# A nanobody against ribosome maturation factor RimM

The starting design was a 120-residue nanobody bound, in the model, to RimM from Alkaliphilus metalliredigens. All structures and binding effects described here were inferred by computation, and none was observed. Residues are numbered sequentially along each chain, not by an antibody scheme.

Target sequence: MKKMLKVGQIVNTHGIKGELKVTSLSDYLERFEELEWVYIQGYDEKYYIGNIKYRPTTVILSFEGYDNINIVEQFKGKYVLIDESQRRELPEDTFYKADLIGLDGYTVEEVYLGKLVDIIQAGSNEVYVFRDKETNKDILIPAVKEFIPEISLEKKRITVDPIEGMIE

Starting nanobody: QVQLQESGGGLVQAGGSLRLSCAASGSLFGLYSMGWYRQAPGKQRELVAAIYSDGSTDYANSVKGRFTISRDNAANTVYLQMNSLKPEDTAVYYCNVELDPSEEEYEIYWGQGTQVTVSS

In silico complex, binder last:
């Protein structure tokens, strides 16, 4: 278990019966209803979610078996984390950045472009940065379907269909 | 990717000392903490000592005054000096490195573990 995603941060206890006030770091507050368990930063065990209460910008959580303020106060300030198995299924043609970093880039003519090392924002679009160790040069490809016809996590590759002059 | 290489474990008599080392290789961007956990047979893995990026430290109550954690930042190496060892300290000791590199991701790395056995 190496890479985790932050879904919240525990900002305080709530009441005396083991509830915790959590600032959401997720795309939407209802994300916690989709989770059976979470991890807490610094603790090597699963914490199964009990009750969930919503506030405008926070979530009040409890964990099964942790029903007293004295046993949960130690969690104050800690991140609420999920592992890769708990990621929500993404819409078609949508990917986590962490799944894309390190994939091999090839043109439709099978010319190797290097590994994806970064995804940067350029105006309203993302740009994929490929780096080939041999050339030590970055190749920047706008992340749009016209230039990126295929991304395959199974084959661990990104297929690029460049226009003339896009790649030196 | 971070890779961790532990060393320094072994067999020692009660009252003795051992020094554990863990060298971290790879990028430590966003370093939050380096530390040591231990797991005795049939028990959950527990924190022994941690050193945070700001240099502050944390110790389990059972080891305070006997164990000292330190870090060589130039070598990306964390040390655990274990003095006045007791049979109850017998466990597999794991190096732990935690990175907070971005708003979205948190990274947790574990070593393979090194056995410490304290005979009475």
């Amino acid at each position: 278990m190496k890479k985790m995603l932050k879904v919240g941060q525990i900002v305080n206890t709530h009441g005396i019966k083991g509830e915790l006030k959590v600032t959401s770091l997720s795309d939407y507050l209802e994300r916690f209803e989709e989770l059976e368990w979470v991890y807490i930063q610094g603790y090597d065990e699963k914490y199964y979610i009990g009750n969930i209460k919503y506030r405008p910008t926070t979530v009040i959580l409890s964990f099964e078996g942790y029903d007293n303020i004295n046993i949960v106060e130690q969690f104050k300030g800690k991140y609420v984390l999920i592992d890769e198995s708990q990621r929500r299924e993404l819409p078609e043609d949508t990917f986590y950045k962490a799944d894309l970093i390190g994939l091999d880039g090839y043109t439709v003519e099978e010319v190797y472009l290097g590994k994806l090392v970064d995804i940067i924002q350029a105006g309203s679009n993302e740009v994929y940065v490929f780096r080939d160790k041999e050339t030590n040069k970055d190749i920047l490809i706008p992340a749009v379907k016209e230039f990126i016809p295929e991304i395959s996590l199974e084959k661990k590759r990104i297929t690029v269909d460049p226009i003339e002059g896009m790649i030196e | 990717q971070v890779q961790l290489q532990e060393s320094g474990g072994g067999l020692v008599q009660a009252g003795g000392s051992l020094r554990l080392s863990c060298a971290a290789s790879g990028s430590l961007f966003g370093l939050y903490s380096m530390g040591w956990y231990r797991q005795a047979p049939g028990k959950q893995r527990e924190l022994v000592a941690a050193i945070y990026s700001d240099g502050s430290t944390d110790y389990a109550n059972s080891v305070k005054g006997r164990f000292t954690i330190s870090r060589d930042n130039a070598a990306n190496t964390v040390y655990l000096q274990m003095n006045s060892l007791k049979p109850e300290d017998t466990a597999v000791y794991y190096c732990n490195v935690e990175l907070d590199p971005s708003e979205e991701e948190y990274e947790i790395y574990w070593g393979q573990g090194t056995q410490v056995t304290v005979s009475s």

The binder's CDR3 lay along the target's N-terminal strand, with backbone hydrogen bonds from Glu104, Tyr106 and Ile108 to target Lys6, Met4 and Lys2, respectively. Binder Asp100 formed a salt bridge with target Lys6. The target loop from Gln41 to Asp44 met binder Tyr32 in CDR1 and the framework residues Tyr37, Arg45 and Trp110. Each round mutated the incumbent, the best design up to then, and was compared with it.

## CDR3 along the N-terminal strand

Round 1 tried Y109V, which came out behind in the prediction. Binder Tyr109, at the end of CDR3, had no lasting contact with the target, yet the valine variant could not be placed reliably. The contacts did not explain the loss.

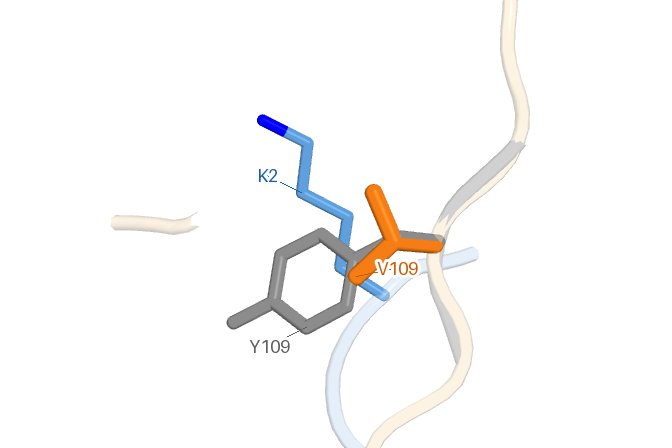
Y109V overlaid on the earlier pose near target Lys2, with the old side chain gray, the new one orange and the target blue. Here and below, any dashes link polar atoms that lie close in one sampled model; the description keeps to bonds found in a majority of the models.

Round 2 combined E105R, Y106R, E107I and I108L, and was predicted to be very damaging. No dependable binding mode emerged. Binder Tyr106 had rested against target Lys6, Gln41, Tyr79 and Leu81, and Ile108 against target Met4, whereas the two glutamates had only grazed the strand. Adding arginines and removing acids beside a lysine-rich strand may have caused repulsion, though no single mutation could be blamed.

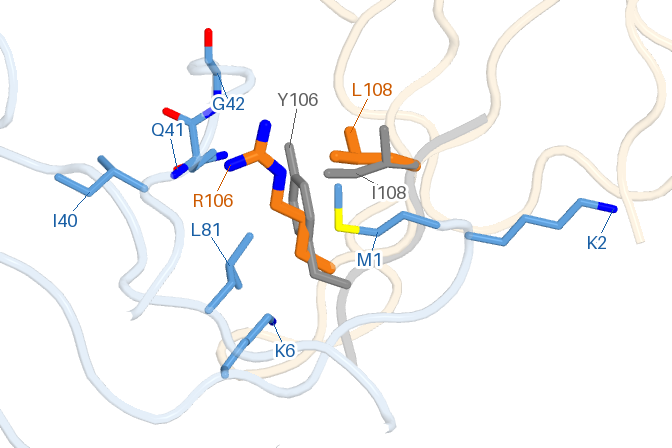
Y106R and I108L overlaid on the earlier pose, with target Lys2, Lys6, Gln41 and Leu81.

## The Gln41 to Asp44 loop and its surroundings

In round 3, Y52F with E98Q was predicted to bind more tightly, and became the incumbent. In CDR2, Tyr52 had lacked a stable contact, but Phe52 lay against target Gly42 and Tyr43. In CDR3, Glu98 had only brushed the loop, whereas Gln98 hydrogen-bonded to the backbone of target Gly42. An amide can donate to a backbone carbonyl, which a carboxylate cannot, and losing a hydroxyl and a charge probably made this surface easier to bury. Binder Tyr32 also gained a hydrogen bond to target Lys78, while binder Arg45 lost its salt bridge to target Asp44.

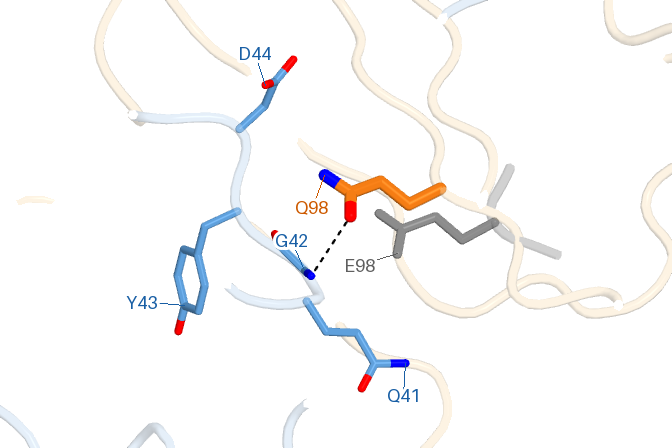
E98Q with target Gln41, Gly42, Tyr43 and Asp44.

Round 4 made Y32E, D58H, E103R and E105W, and was expected to reduce affinity sharply. Binder Glu32 hydrogen-bonded to target Gln41 but gave up the tyrosine's packing and its bond to target Lys78. His58 in CDR2 lost the hold that Asp58 had on target Tyr43, and binder Phe52 also left that ring. Arg103 remained peripheral. Trp105 reached target Lys3, Ala98 and Ile101, but this apparently did not offset the losses at the loop.

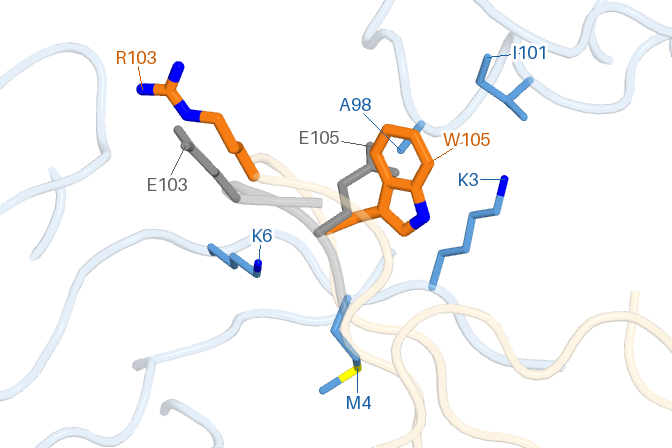
E105W and E103R, with the old binder overlaid on the new pose, near target Lys3, Lys6, Ala98 and Ile101.

Round 5 paired Y32E and E103R with the reversions F52Y and Q98E, and was predicted to bind more weakly. Binder Tyr52 withdrew from target Gly42 and Tyr43, Glu98 lost the bond to the Gly42 backbone, and binder Leu47 and Asp58 lost contacts with Tyr43. The salt bridge from binder Arg45 to target Asp44 returned. The result was consistent with round 3, although the other two mutations may have contributed.

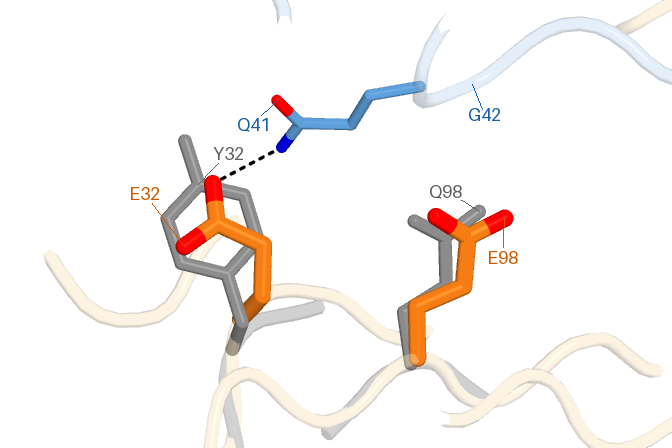
Y32E and Q98E, with the old binder overlaid on the new pose, beside target Gln41 and Gly42.

## The patch around Leu81 and its CDR3 neighbors

Y106D and I108L, tried in round 6, fell far behind in the prediction, and the binder's position became uncertain. Binder Tyr106 had covered target Met4, Lys6, Gln41 and Leu81, with Ile108 next to it on Met4 and Asp44. A short, charged aspartate seemed the likelier problem on this largely nonpolar patch, but the pair was not separated.

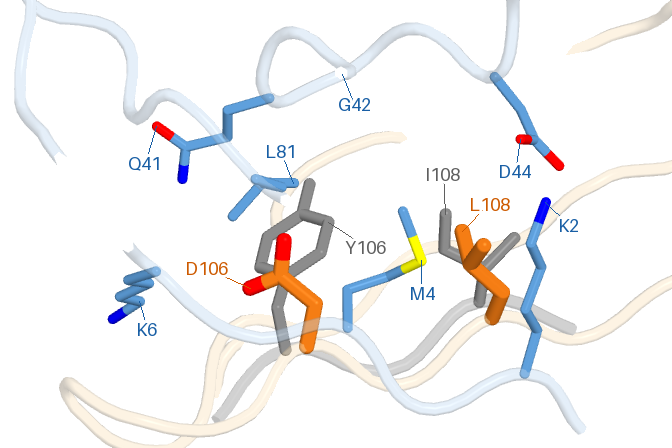
Y106D and I108L overlaid on the earlier pose, with target Met4, Lys6, Gln41, Asp44 and Leu81.

Round 7 tested Y106L alone, which was predicted to be advantageous and was carried forward. Binder Leu106 kept the backbone bond to target Met4 and the packing against Lys6, Gln41 and Leu81, while shedding the tyrosine's hydrogen bond to target Gly42. Elsewhere, binder Glu105 formed a salt bridge with target Arg87, and Glu107 settled against target Met1. The patch seemed to need hydrophobic bulk more than a ring or a hydroxyl.

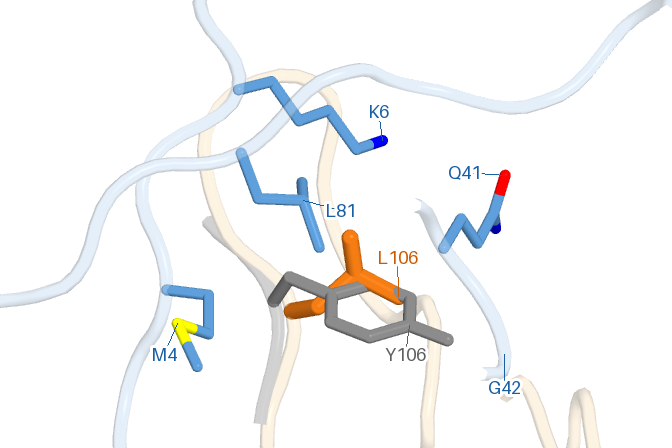
Y106L with target Met4, Lys6, Gln41, Gly42 and Leu81.

Round 8 introduced D58G, E103R, L106A and Y109N, a set predicted to bind much more weakly. The model gave no trustworthy complex. The mutations removed the binder side chains that had met target Tyr43 (Asp58), Leu81 (Leu106) and Met1 (Tyr109), and put a positive charge near target Lys6. Any of these could have mattered.

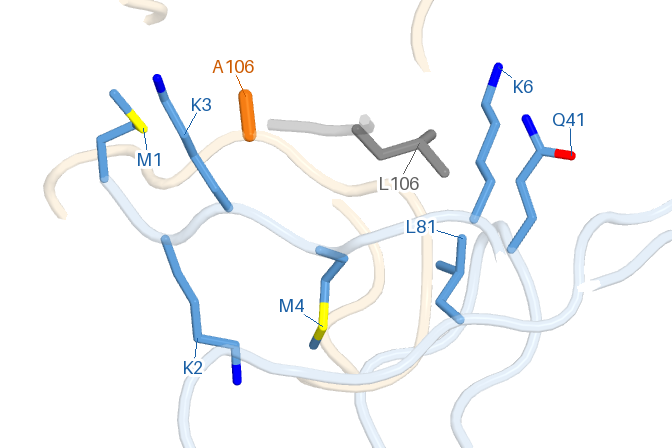
L106A overlaid on the earlier pose, with target Met4, Lys6, Gln41 and Leu81.

## Lys6 and the surface around Ala98

For round 9, Y32F, D100Q, E103T and Y109I together were predicted to be strongly damaging. Binder Gln100 could not keep the aspartate's salt bridge to target Lys6 and also lost its hydrogen bond to target Gln41. Phe32 let go of the target, and Ile109 only skimmed target Met1. The backbone bond to Lys6 shifted from binder Ser102 to Thr103. Losing the charge pair was a plausible cause, though it was not isolated.

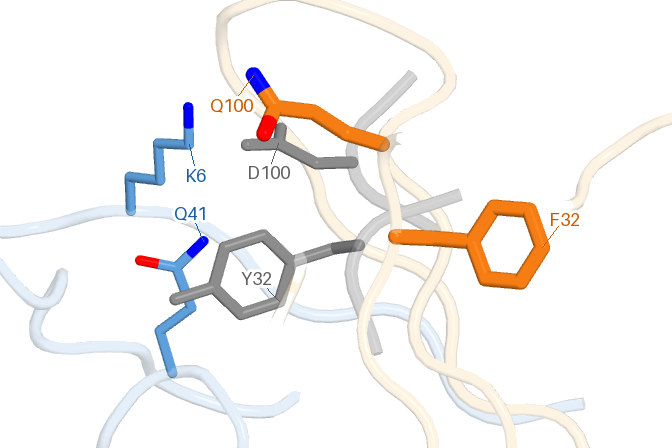
D100Q and Y32F, with the old binder overlaid on the new pose, near target Lys6 and Gln41.

Round 10 brought S102N, E104F, E105A and I108L, which came out ahead in the prediction and gave a new incumbent. Binder Asn102 and Phe104 kept their backbone bonds to target Lys6, and the new ring spread over target Lys97, Ala98, Ile101 and Ile119, a largely nonpolar surface that the glutamate had left unused. Ala105 gave up the salt bridge to target Arg87 and touched target Lys3. Leu108 kept the backbone bond to target Lys2 and leaned on Asp44, so I108L was not prohibitive in itself. The ring was the most evident gain, but the credit belonged to the set. Binder Glu103 now sat close to the like charge of target Asp118.

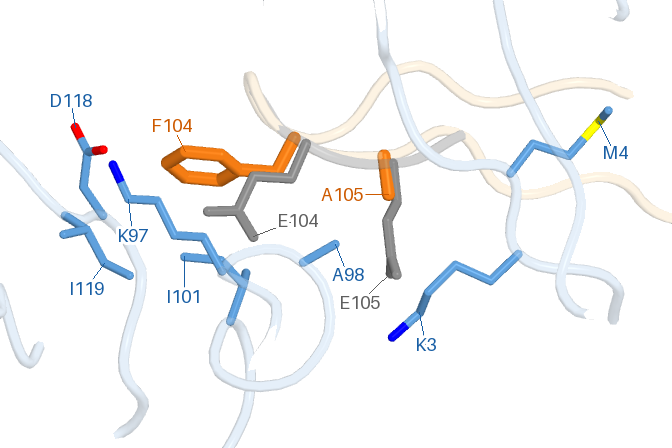
E104F and E105A, with the old binder overlaid on the new pose, among target Lys3, Lys97, Ala98, Ile101 and Ile119.

## The Met1 end of the strand, with CDR1 and CDR2

Round 11 applied Y32M, E107G, L108K and Y109L, and affinity was expected to drop steeply. The variant had no well-defined placement. Binder Glu107 and Tyr109 had both rested on target Met1, and Leu108 had paired with target Lys2. Glycine may have loosened that strand pairing, and lysine added charge near the target's basic N-terminus. Met32 also lacked the hydroxyl that had reached target Lys78.

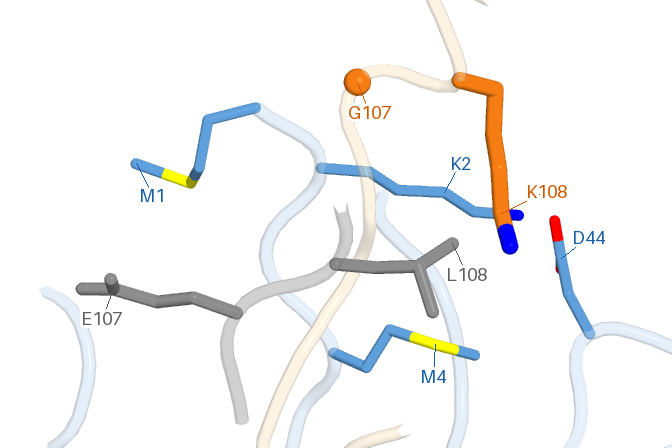
L108K and E107G overlaid on the earlier pose, with target Met1, Lys2, Met4 and Asp44.

With Y32L, S33R, L106I and E107P, round 12 came out far behind in the prediction. Again the docking was unreliable. Proline lacks a backbone NH and suits strands poorly, so it may have distorted the segment between binder residues 106 and 108, both bonded to the target backbone. Isoleucine changed the shape offered to target Leu81. In CDR1, Leu32 removed a ring from the loop contact, and Arg33 put bulk where serine had just reached target Gly42.

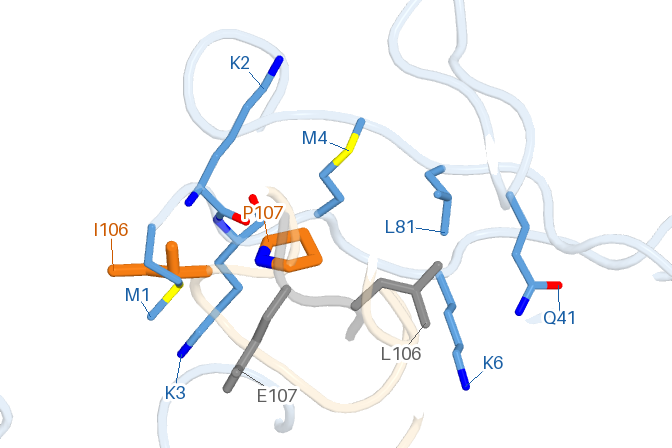
L106I and E107P overlaid on the earlier pose, with target Met1, Lys2, Met4 and Leu81.

Round 13 consisted of F52T, D58S, N102I and L108Y, and was predicted to bind far more weakly, with no convincing arrangement of the complex. Binder Phe52 and Asp58 had both engaged target Tyr43, and their smaller replacements may have left it unsupported. Asn102 had bonded to target Lys6 through its backbone, while Tyr108 asked for more room near target Asp44. Their separate effects remained unknown.

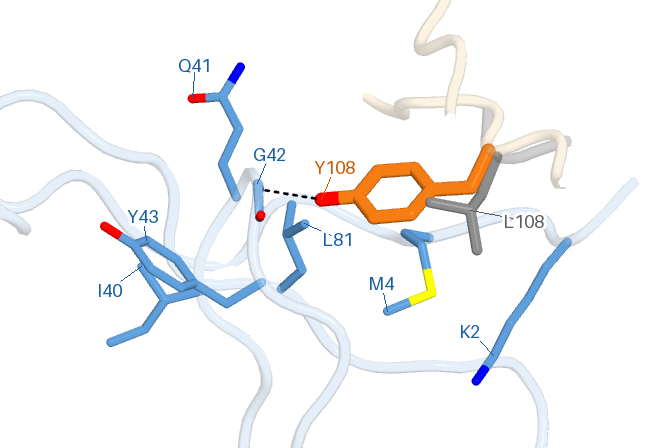
L108Y with target Lys2, Met4, Gln41, Tyr43 and Leu81.

## CDR3 between Asp118 and Lys3

E103P, alone in round 14, was expected to enhance affinity and was kept. Binder Glu103 had been near the negative charge of target Asp118, whereas proline made only light contact with target Lys6, Val117 and Asp118. Relief of that repulsion was the likely reason, perhaps with some stiffening of the loop. Binder Tyr37 gained packing against target Asp44, as Arg45 lost the salt bridge it had regained in round 10.

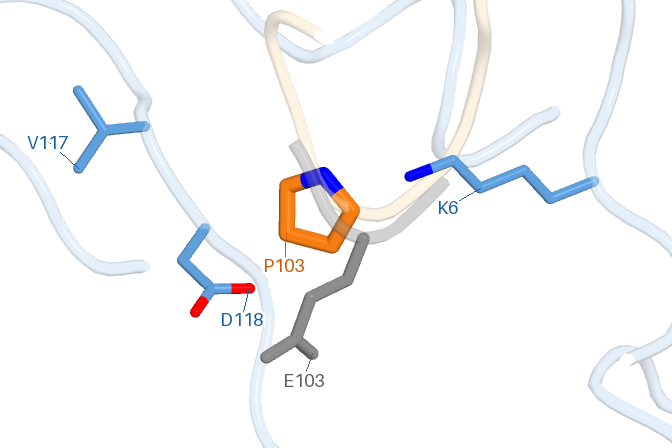
E103P with target Lys6, Val117 and Asp118.

Round 15 made the single mutation A105K, predicted to be severely damaging. Binder Ala105 had sat against target Lys3, and with lysine the model could not settle on a complex. A long, positive side chain near target Lys3 and Lys6 probably met repulsion. Arginine here in round 2 fitted that reading, and the earlier glutamate suggested that length alone was not the obstacle.

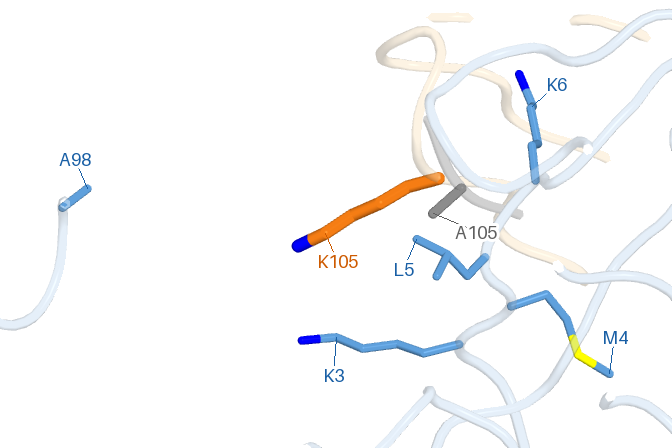
A105K with target Lys3, Met4, Leu5, Lys6 and Ala98.

In round 16, F104L was predicted to bind more weakly. Binder Leu104 preserved the backbone bond to target Lys6 and still met Lys97, Ala98 and Ile101, but no longer reached Ile119. This isolated change suggested that the larger ring covered the surface better, and supported a role for Phe104 in round 10.

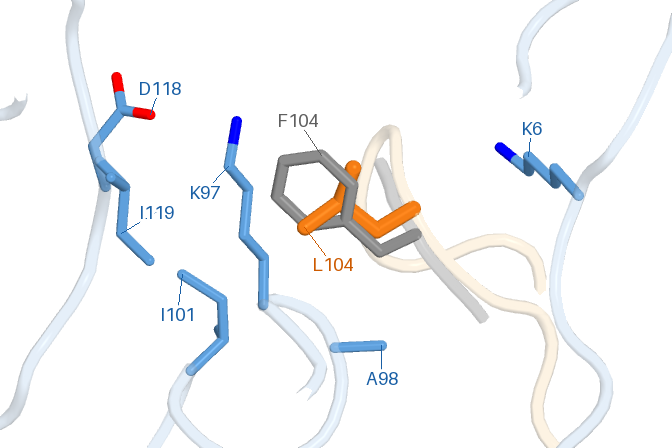
F104L with target Lys6, Lys97, Ala98, Ile101 and Ile119.

A105T and L106D, in round 17, were expected to reduce affinity greatly. No reliable binding mode was found. Threonine enlarged the binder side chain facing target Lys3, and aspartate replaced the leucine lying on target Leu81. The parallel with round 6 pointed to the cost of burying a carboxylate there, although threonine could have contributed.

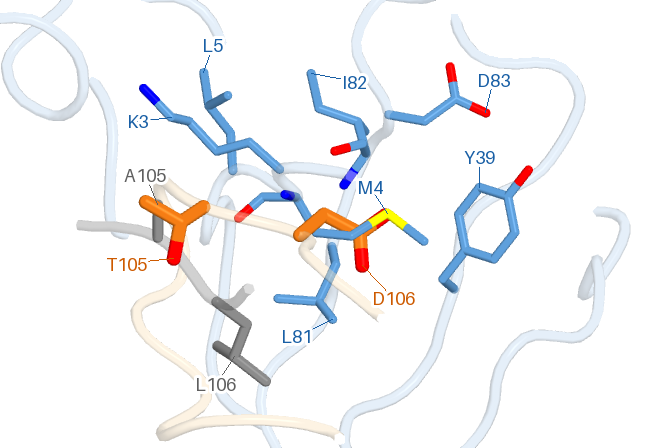
L106D and A105T overlaid on the earlier pose, with target Lys3, Met4, Leu5 and Leu81.

## CDR2 at Tyr43

Round 18 combined Y32D, D54S, D58N and P101A, was predicted to bind more tightly, and became the incumbent. Binder Asn58 kept the hydrogen bond to target Tyr43, lay against its ring and added a bond to target Gln74, as suits an amide that both donates and accepts. Binder Ala50 joined it on Tyr43, and Phe52 reached target Lys78. Asp32 traded the tyrosine's contacts for a hydrogen bond to target Gln41, much as Glu32 had in rounds 4 and 5, so that exchange alone did not appear to decide the outcome. Positions 54 and 101 had no persistent contact before or after. The gain may have centered on Asn58, but it was not tested alone.

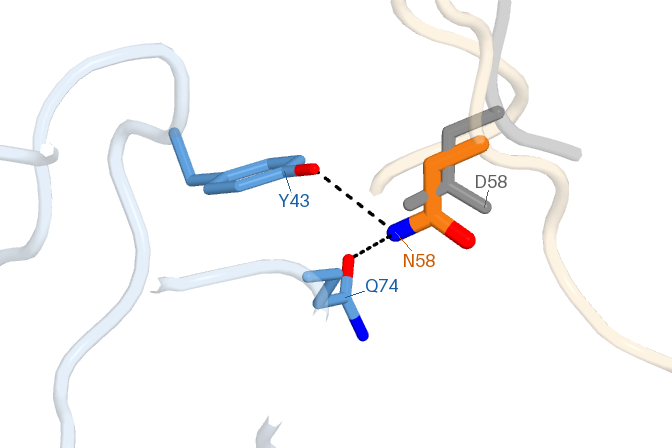
D58N with target Tyr43 and Gln74.

## The resulting design and the target's preferences

The round 18 design was the best overall, far ahead of the start in the prediction, and its interface was modelled with confidence. It carried Y32D, Y52F, D54S, D58N, E98Q, P101A, S102N, E103P, E104F, E105A, Y106L and I108L.

Final nanobody: QVQLQESGGGLVQAGGSLRLSCAASGSLFGLDSMGWYRQAPGKQRELVAAIFSSGSTNYANSVKGRFTISRDNAANTVYLQMNSLKPEDTAVYYCNVQLDANPFALELYWGQGTQVTVSS

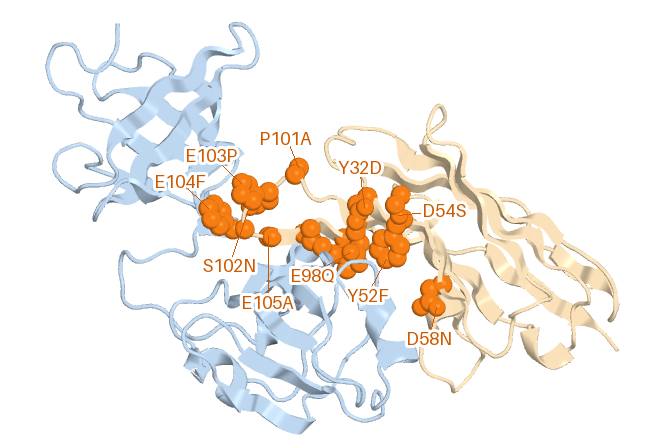
The final complex, with the target pale blue, the binder pale orange and the side chains that differ from the start as orange spheres.

The predictions favored a CDR3 paired through its backbone at positions 104, 106 and 108 with target Lys6, Met4 and Lys2. Single mutations supported phenylalanine at 104, reaching target Ile101 and Ile119, leucine at 106 over target Leu81, and proline at 103 in place of an acid beside target Asp118. They also favored alanine over lysine at 105 and tyrosine over valine at 109.

On the weaker evidence of combined mutations, the predictions favored keeping binder Asp100 opposite target Lys6, and holding the target's Gly42 and Tyr43 with a nonpolar ring at 52 and neutral amides at 58 and 98. Position 32 did not require a ring. The features to avoid, as modelled, were positive charge facing the lysine-rich strand, a charged or very small side chain at 106, glycine or proline at 107, and the loss of side chains that support target Tyr43.